# Mutating a nanobody against a DUF1508 domain-containing protein

The target is a DUF1508 domain-containing protein from Roseobacteraceae.

Target sequence: MAWRMIEQHESADGAARVALQTDGSGHYRYVLSTIADDAGWTITETSHLYGWRGPCLNDAKRALQLQGASGVES

Starting nanobody, numbered sequentially rather than by an antibody scheme: EVQLVESGGGLVQAGGSLRLSCAASGFTFSDYHMDWYRQAPGKQRVVVASISTDGRTRKSNSVKGRFTISRDNAKNTVYLQMNSLKPEDTAVYYCAARPIIWREGEPWEYWGQGTQVTVSS

The two are predicted to dock like this:
């Protein structure tokens, strides 16, 4: 199964992003990443599977906000 | 129509300075992170500096201490102040805009056409 990105949110400080993904078969997940030096992105969290887009997106936004509150220096 | 227009490039001697500007239109500027990329002859396009919607900046190691990125949301413009220029900084410099919320069916980024910077010995 291939995961397809359908939506992505970046934090206001640009240091974190969360990708909302679907497999096209009724499953959703989010992938949270943070940026490393020289614009490199590292995955920091891949969620469990969700059956619905809405709950997955809500949790994705919460994960993104928590990552932004941690403060990533650049 | 989305437009990003770079200006301020040119020929400068090593050790000199240039200030690049990128004027943006056709989108809500404050909802976009802005990037400067450069592409040297025969090389891949690489990010040089980024500025987030809330003003936090990030720079590649090769330009730390020499380049400063800034934005003026009232003028829909992003700037790159380039000091202590070296011949290795010779490249076409591109402005790019990246939305904080991207949805499938939209472009990932918008790009300018670039401005040439040439640094001579």
């Amino acid at each position: 199964m291939a995961w397809r990105m359908i939506e992505q949110h970046e934090s206001a400080d640009g240091a974190a992003r969360v990708a909302l993904q679907t497999d096209g078969s009724g499953h959703y997940r989010y992938v949270l990443s943070t940026i490393a030096d020289d614009a490199g992105w590292t995955i920091t969290e891949t969620s469990h599977l969700y059956g619905w887009r809405g709950p997955c997106l809500n949790d994705a936004k919460r994960a993104l906000q928590l990552q932004g509150a941690s403060g990533v220096e650049s | 129509e989305v437009q990003l227009v770079e200006s301020g490039g040119g020929l400068v001697q090593a050790g000199g300075s240039l200030r690049l500007s990128c004027a943006a239109s056709g989108f809500t500027f404050s909802d976009y992170h802005m990037d400067w990329y450069r592409q040297a002859p025969g090389k891949q396009r690489v990010v040089v500096a980024s500025i987030s919607t809330d003003g936090r900046t990030r720079k590649s190691n090769s330009v730390k201490g020499r380049f400063t990125i800034s934005r003026d949301n009232a003028k829909n413009t992003v700037y790159l102040q380039m000091n202590s220029l070296k011949p290795e900084d010779t490249a076409v410099y591109y402005c790019a805009a990246r939305p904080i919320i991207w949805r499938e069916g939209e472009p990932w980024e918008y790009w300018g056409q670039g401005t040439q910077v040439t640094v001579s010995s």

All structures and outcomes here come from a computational model, so they are plausible predictions that no measurement has confirmed.

## Candidate 1: Trp102Thr

Trp102Thr, in the nanobody's CDR3 loop, gives a poorer predicted binder than the starting design, which serves as the first baseline. Trp102 lies against Met5, Glu7 and Gln8 on a strand of the target, and its backbone forms a hydrogen bond with that of Gln8.

Threonine keeps the hydrogen bond but loses the packing, which suggests that the broad indole ring contributes something backbone pairing cannot supply. A new hydrogen bond from binder Arg58 to the backbone of target Ile35 does not make up the difference. Trp102 stays.

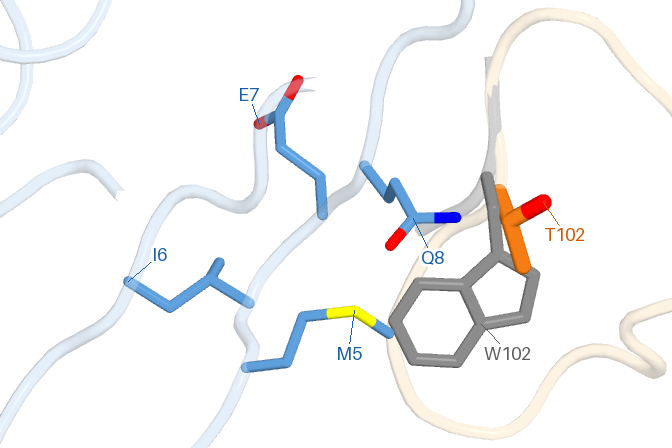
Trp102Thr, with the old side chain in gray, the new one in orange, and target Met5, Ile6, Glu7 and Gln8 in blue. These views use one predicted model apiece and draw its polar contacts as dashes; a bond that most other predictions lack is treated as absent in the text.

## Candidate 2: Glu104Trp

The CDR3 mutation Glu104Trp underperforms in silico. Glu104 rests against target Arg4 and Ile6, forms a salt bridge with Arg4, and pairs its backbone with that of Ile6. Tryptophan preserves both interactions with Ile6 but gives up those with Arg4, while binder Arg58 picks up a contact with target Ala15. Beside a positively charged arginine, a carboxylate appears more useful than extra aromatic surface, and the glutamate is retained.

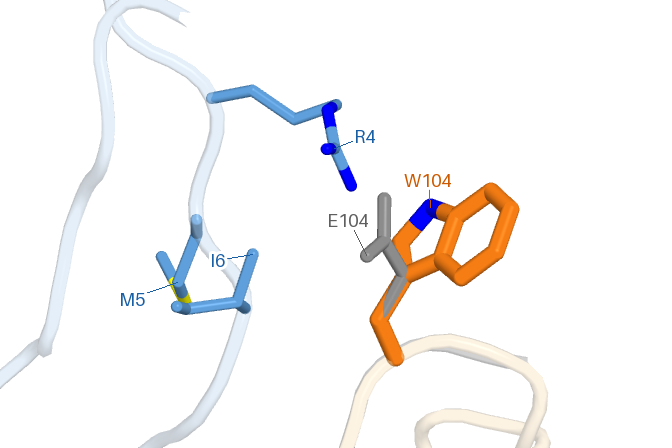
Glu104Trp beside target Arg4, Met5 and Ile6.

## Candidate 3: Trp102Asn

With Trp102Asn, the nanobody is expected to be a much weaker binder. The model cannot place this candidate reliably on the target, so there are no new contacts to examine. A small, polar amide is probably a poor substitute for a ring that covers target Met5, Glu7 and Gln8, although it is unclear why asparagine fares worse than threonine. The baseline stands.

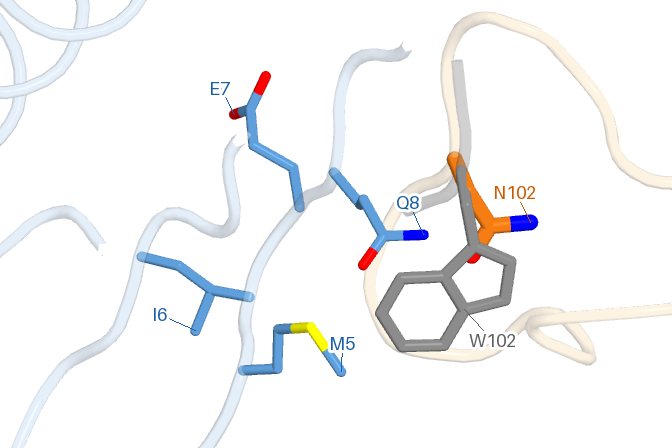
Trp102Asn with target Met5, Ile6, Glu7 and Gln8.

## Candidate 4: Glu109Gln

Glu109Gln is superior by the score. Neither side chain at this CDR3 position makes a lasting contact with the target, but binder Trp102 now extends its packing to target Ile6.

The mutation removes a negative charge with little change in shape. That might suit a target surface rich in acidic residues, or it might let the loop settle differently; the contacts do not establish either cause. Gln109 is carried forward in the new baseline.

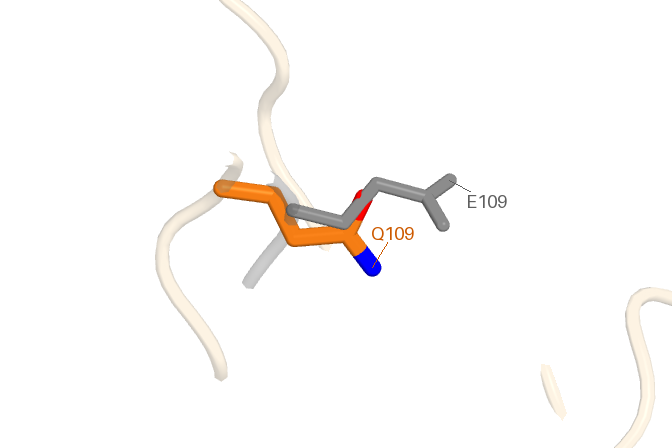
Glu109Gln, with no target residue near enough to be drawn.

## Candidate 5: Arg98Leu + Ile101Val + Arg103Lys

Combining Arg98Leu + Ile101Val + Arg103Lys in CDR3 produces a far poorer predicted binder. In the baseline, Arg98 and Arg103 form salt bridges with target Glu10 and Glu7, respectively, and Ile101 leans on target His9.

No dependable arrangement of the complex emerges for the candidate. Leucine cannot form a salt bridge, which makes Arg98Leu a natural suspect, but valine also shortens a packing side chain and lysine changes the geometry of a charged one. Their effects cannot be separated, and all three are discarded.

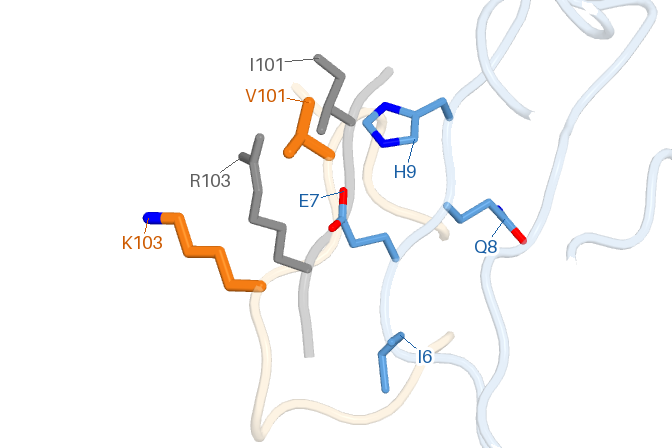
Ile101Val + Arg103Lys alongside target Ile6, Glu7, Gln8 and His9.

## Candidate 6: Ile100Ala + Ile101His + Trp108Thr

The CDR3 set Ile100Ala + Ile101His + Trp108Thr is greatly inferior by the score. Before the change, Ile100 shares a backbone hydrogen bond with target Glu10, Ile101 contacts target His9, and Trp108 covers target Met5 and Gln8. Afterward, the nanobody's position is too uncertain for contacts to be assigned. Replacing three hydrophobic side chains with smaller or more polar ones may undermine the loop's shape, but no single mutation can be blamed. None is kept.

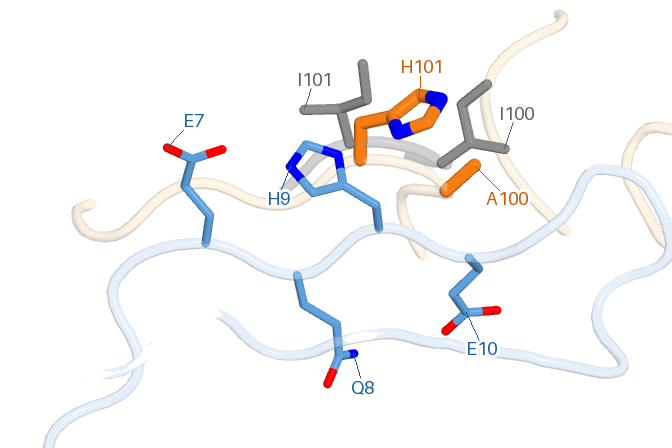
Ile100Ala + Ile101His near target Glu7, Gln8, His9 and Glu10.

## Candidate 7: Arg56Lys

Arg56Lys, in CDR2, performs about as well as the baseline in silico. Arginine lies against target Asp13 in the current model, and lysine does the same. Both are long, flexible and positively charged, so they seem interchangeable beside this acidic loop residue. With no clear gain, the baseline keeps Arg56.

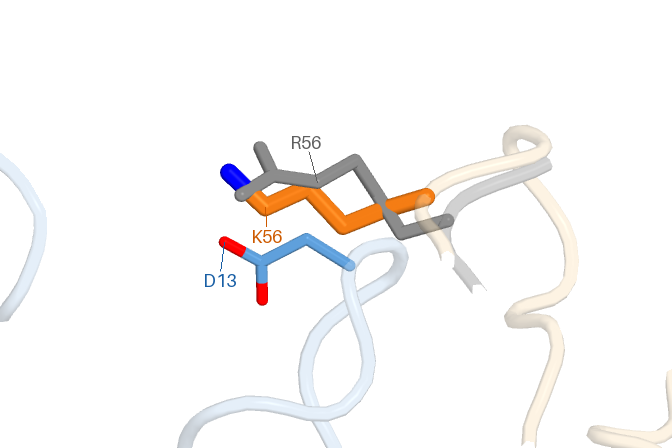
Arg56Lys next to target Asp13.

## Candidate 8: Arg58His

A nanobody carrying Arg58His is expected to be a weaker binder. Arg58, in CDR2, only grazes target Asp37, and histidine makes no persistent contact at all. So slight a contact hardly explains the decline. One possibility is that arginine's charge helps at a distance near target Asp37 and Asp38, whereas histidine is shorter and mostly neutral. Arg58 remains.

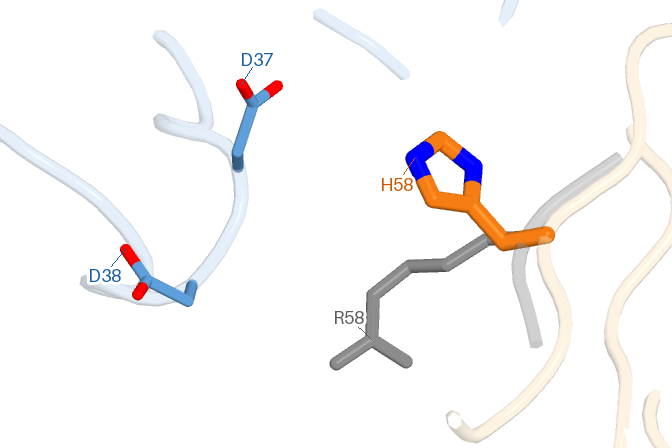
Arg58His with target Asp37 and Asp38.

## Candidate 9: Ser52Asn + Arg98Lys + Arg103Glu

Ser52Asn + Arg98Lys + Arg103Glu underperforms severely in silico. In the baseline, Ser52 of CDR2 hydrogen-bonds to the backbone of target Ala12 and sits against Asp13, while the two CDR3 arginines pair with target Glu10 and Glu7.

The candidate yields no trustworthy model of the complex. Arg103Glu would put a negative charge opposite Glu7, so repulsion is a plausible factor. A larger residue at 52 and a shorter one at 98 could also contribute. The whole set is dropped.

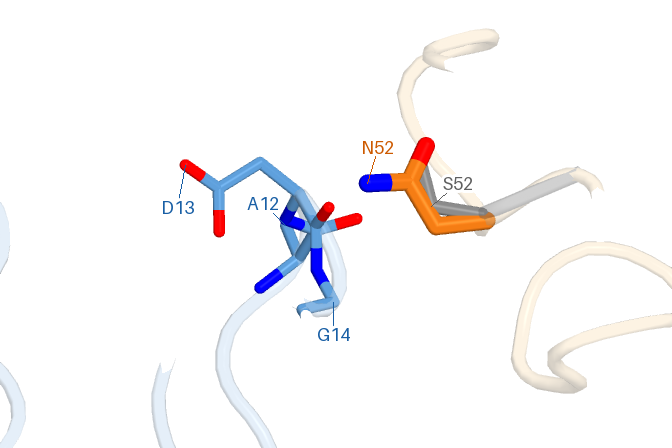
Ser52Asn, with the candidate overlaid on the baseline's pose, beside target Ala12, Asp13 and Gly14.

## Candidate 10: Trp108Lys

Trp108Lys makes the nanobody a better predicted binder. This CDR3 tryptophan packs against target Met5 and Gln8, whereas the lysine just brushes Met5, so the contacts do not account for the gain.

Like Glu109Gln, the mutation shifts the binder's net charge in the positive direction, which may favor an acidic site. The comparison also shows that a large residue can touch the target without being required there. Lys108 joins Gln109 in the baseline.

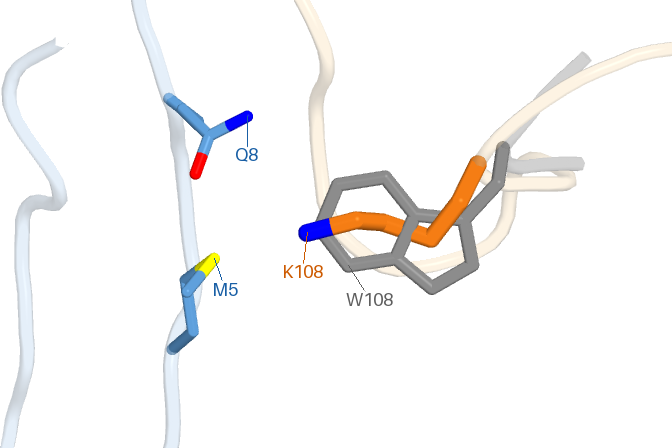
Trp108Lys near target Met5 and Gln8.

## Candidate 11: Thr53Trp

By the score, the CDR2 mutation Thr53Trp is far inferior to the baseline. Thr53 hydrogen-bonds to the backbone of target Ala12 through both its own backbone and its side chain. Tryptophan makes only glancing contact with that alanine.

The losses spread to neighboring binder residues: His33 and Asp54 no longer pack against Ala12, and Asp54 loses its backbone hydrogen bond to it. This pattern suggests that the indole is too bulky and pries the surrounding surface away from the target loop. The mutation is rejected.

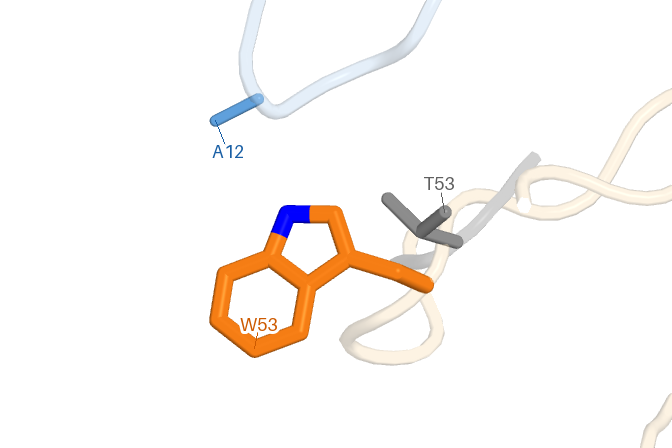
Thr53Trp beside target Ala12.

## Candidate 12: Trp102Asn

Trp102Asn, now made alongside Lys108 and Gln109, again gives a much poorer predicted binder. This time the contacts can be compared. Asparagine holds the backbone hydrogen bond with target Gln8 but loses all of tryptophan's packing across Met5, Ile6, Glu7 and Gln8. Together with the threonine result, this points to the ring's coverage of the strand as the valuable feature. Trp102 is kept.

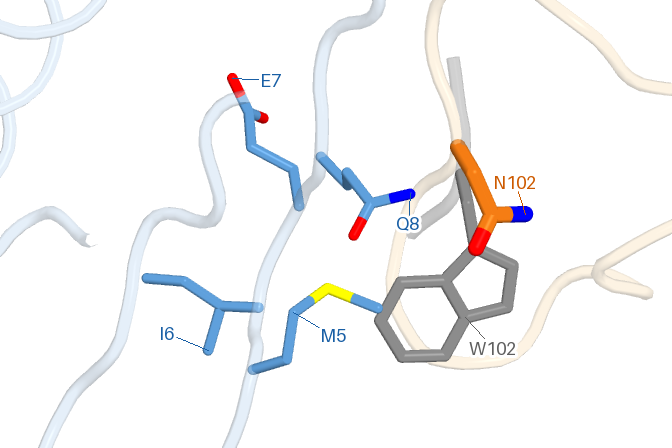
Trp102Asn against target Met5, Ile6, Glu7 and Gln8.

## Candidate 13: Arg98His

The Arg98His candidate is expected to bind more weakly than the baseline. Arginine's salt bridge with target Glu10 becomes a hydrogen bond from histidine. The partner is the same, but a mostly uncharged ring probably attracts the carboxylate less than a guanidinium group does. Unlike the earlier combinations, this candidate isolates position 98, and it supports keeping arginine there.

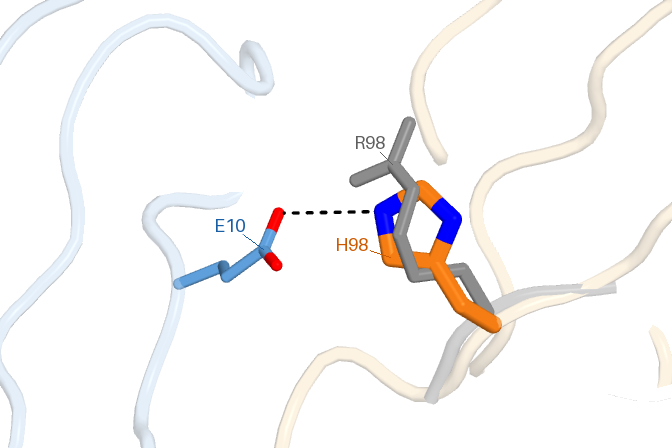
Arg98His opposite target Glu10.

## Candidate 14: Arg56Ser

Arg56Ser is roughly level with the baseline by the score. In the present baseline, Arg56 both touches target Asp13 and forms a salt bridge with it. Serine keeps the contact without the charge pairing. This bridge therefore seems to add little, in contrast to the one at position 98, perhaps because water competes well for these charges. The baseline is unchanged.

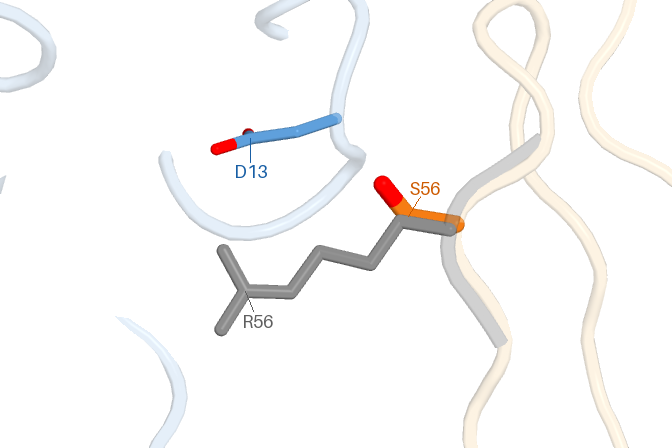
Arg56Ser beside target Asp13.

## Candidate 15: Thr53Ile + Asp54Ile + Arg56Lys

The CDR2 combination Thr53Ile + Asp54Ile + Arg56Lys outperforms the baseline in silico. Ile53 packs against target Ala12 in place of threonine's hydrogen bonds. Ile54 keeps aspartate's contacts with target Ala12 and Asp13 but loses the backbone hydrogen bond to Ala12. Lys56 still touches Asp13, though without a salt bridge.

Moderately sized hydrophobic groups may suit the methyl group of Ala12, and removing Asp54 may relieve repulsion from Asp13. Arg56Lys alone makes little difference on an earlier baseline, which hints that the isoleucines matter more, but neither is tested separately. All three mutations enter the baseline.

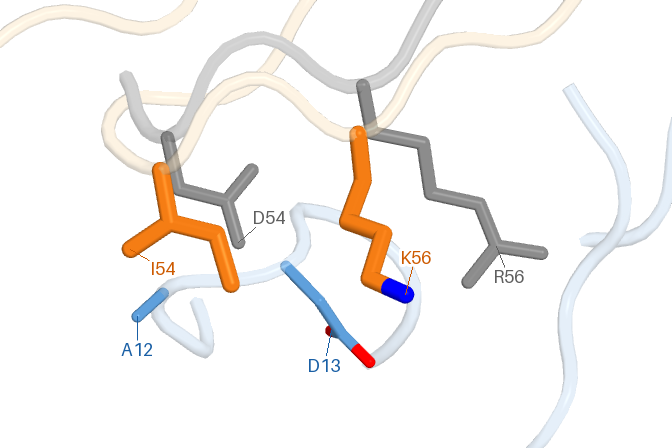
Asp54Ile + Arg56Lys with target Ala12 and Asp13.

## Candidate 16: Ser52Ile + Thr57Gln + Ile100Leu

Ser52Ile + Thr57Gln + Ile100Leu is expected to be a far weaker binder. Ile52 still touches target Asp13 but lacks serine's hydrogen bond to the Ala12 backbone. Position 57 has no stable target contact before or after. Leu100 retains the backbone hydrogen bond with target Glu10 and adds packing against it.

Elsewhere, binder Ile53 and Ile54 lose their packing against Ala12, and binder His33 loses its packing against target Gly14. A branched side chain at 52 may crowd this target loop, although the simultaneous changes leave that unproven. None is adopted.

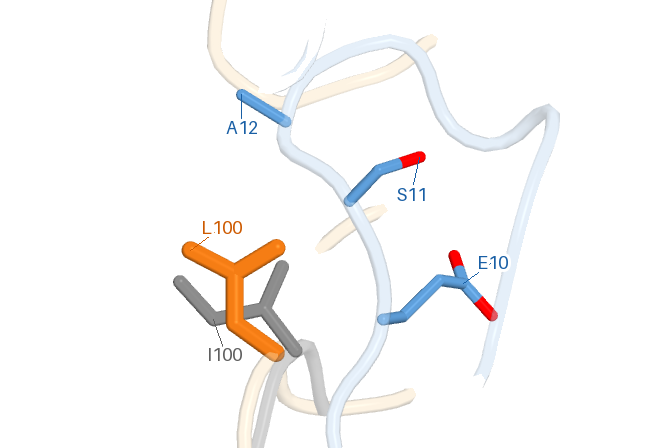
Ile100Leu near target Glu10, Ser11 and Ala12.

## Candidate 17: Ile54Leu

Ile54Leu gives a predicted binder comparable to the baseline. Leucine meets target Ala12 and Asp13 just as isoleucine does. The two side chains share a size and a nonpolar character, and the position of their branch appears to matter little here. Ile54 is retained.

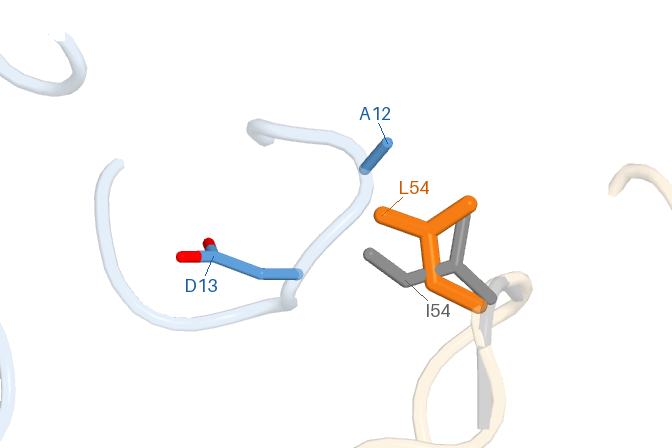
Ile54Leu beside target Ala12 and Asp13.

## Thr53Ile + Asp54Ile + Arg56Lys + Trp108Lys + Glu109Gln

The best design overall is candidate 15, which carries these five mutations. It is a far better predicted binder than the starting nanobody, and its interface is modelled with confidence.

Final sequence: EVQLVESGGGLVQAGGSLRLSCAASGFTFSDYHMDWYRQAPGKQRVVVASISIIGKTRKSNSVKGRFTISRDNAKNTVYLQMNSLKPEDTAVYYCAARPIIWREGEPKQYWGQGTQVTVSS

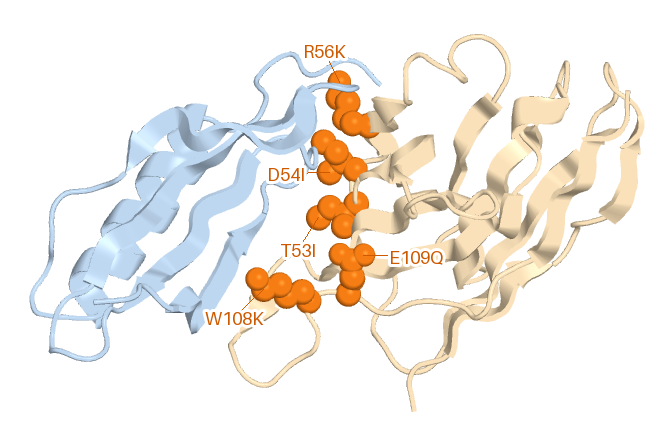
The final complex, with the target in pale blue, the binder in pale orange, and the side chains that differ from the start as orange spheres.

## What this target wants from a binder

Along the target strand from Arg4 to Glu10, the predictions favor a CDR3 that pairs its backbone through binder positions 100, 102 and 104 and supplies matching side chains. Single mutations support a broad aromatic ring at Trp102, a positive Arg98 opposite target Glu10, and a negative Glu104 opposite target Arg4. Binder Ile101 and Arg103 meet target His9 and Glu7 and seem worth preserving, though they are changed only in combinations.

At the target loop from Ser11 to Gly14, the favored binder surface combines His33, a small hydrogen-bonding Ser52, and medium-sized aliphatic residues at 53 and 54. Position 56 tolerates arginine, lysine or serine. Nearby, binder Arg58 is preferred to histidine and lies against target Ile35 and Asp37 in the final model. The binder's framework adds a hydrogen bond from Asn61 to target Asp38 and a salt bridge from Lys64 to target Asp37, neither tested by mutation.

Each accepted step shifts the binder's charge in the positive direction, consistent with an acidic site, although Glu104 shows that an acid with a partner is worth keeping. The predictions disfavor small polar residues at 102, the loss of charge pairing at 98 or 104, and a ring as bulky as tryptophan at 53. Less certainly, they also argue against enlarging Ser52 or reversing the charge at 103.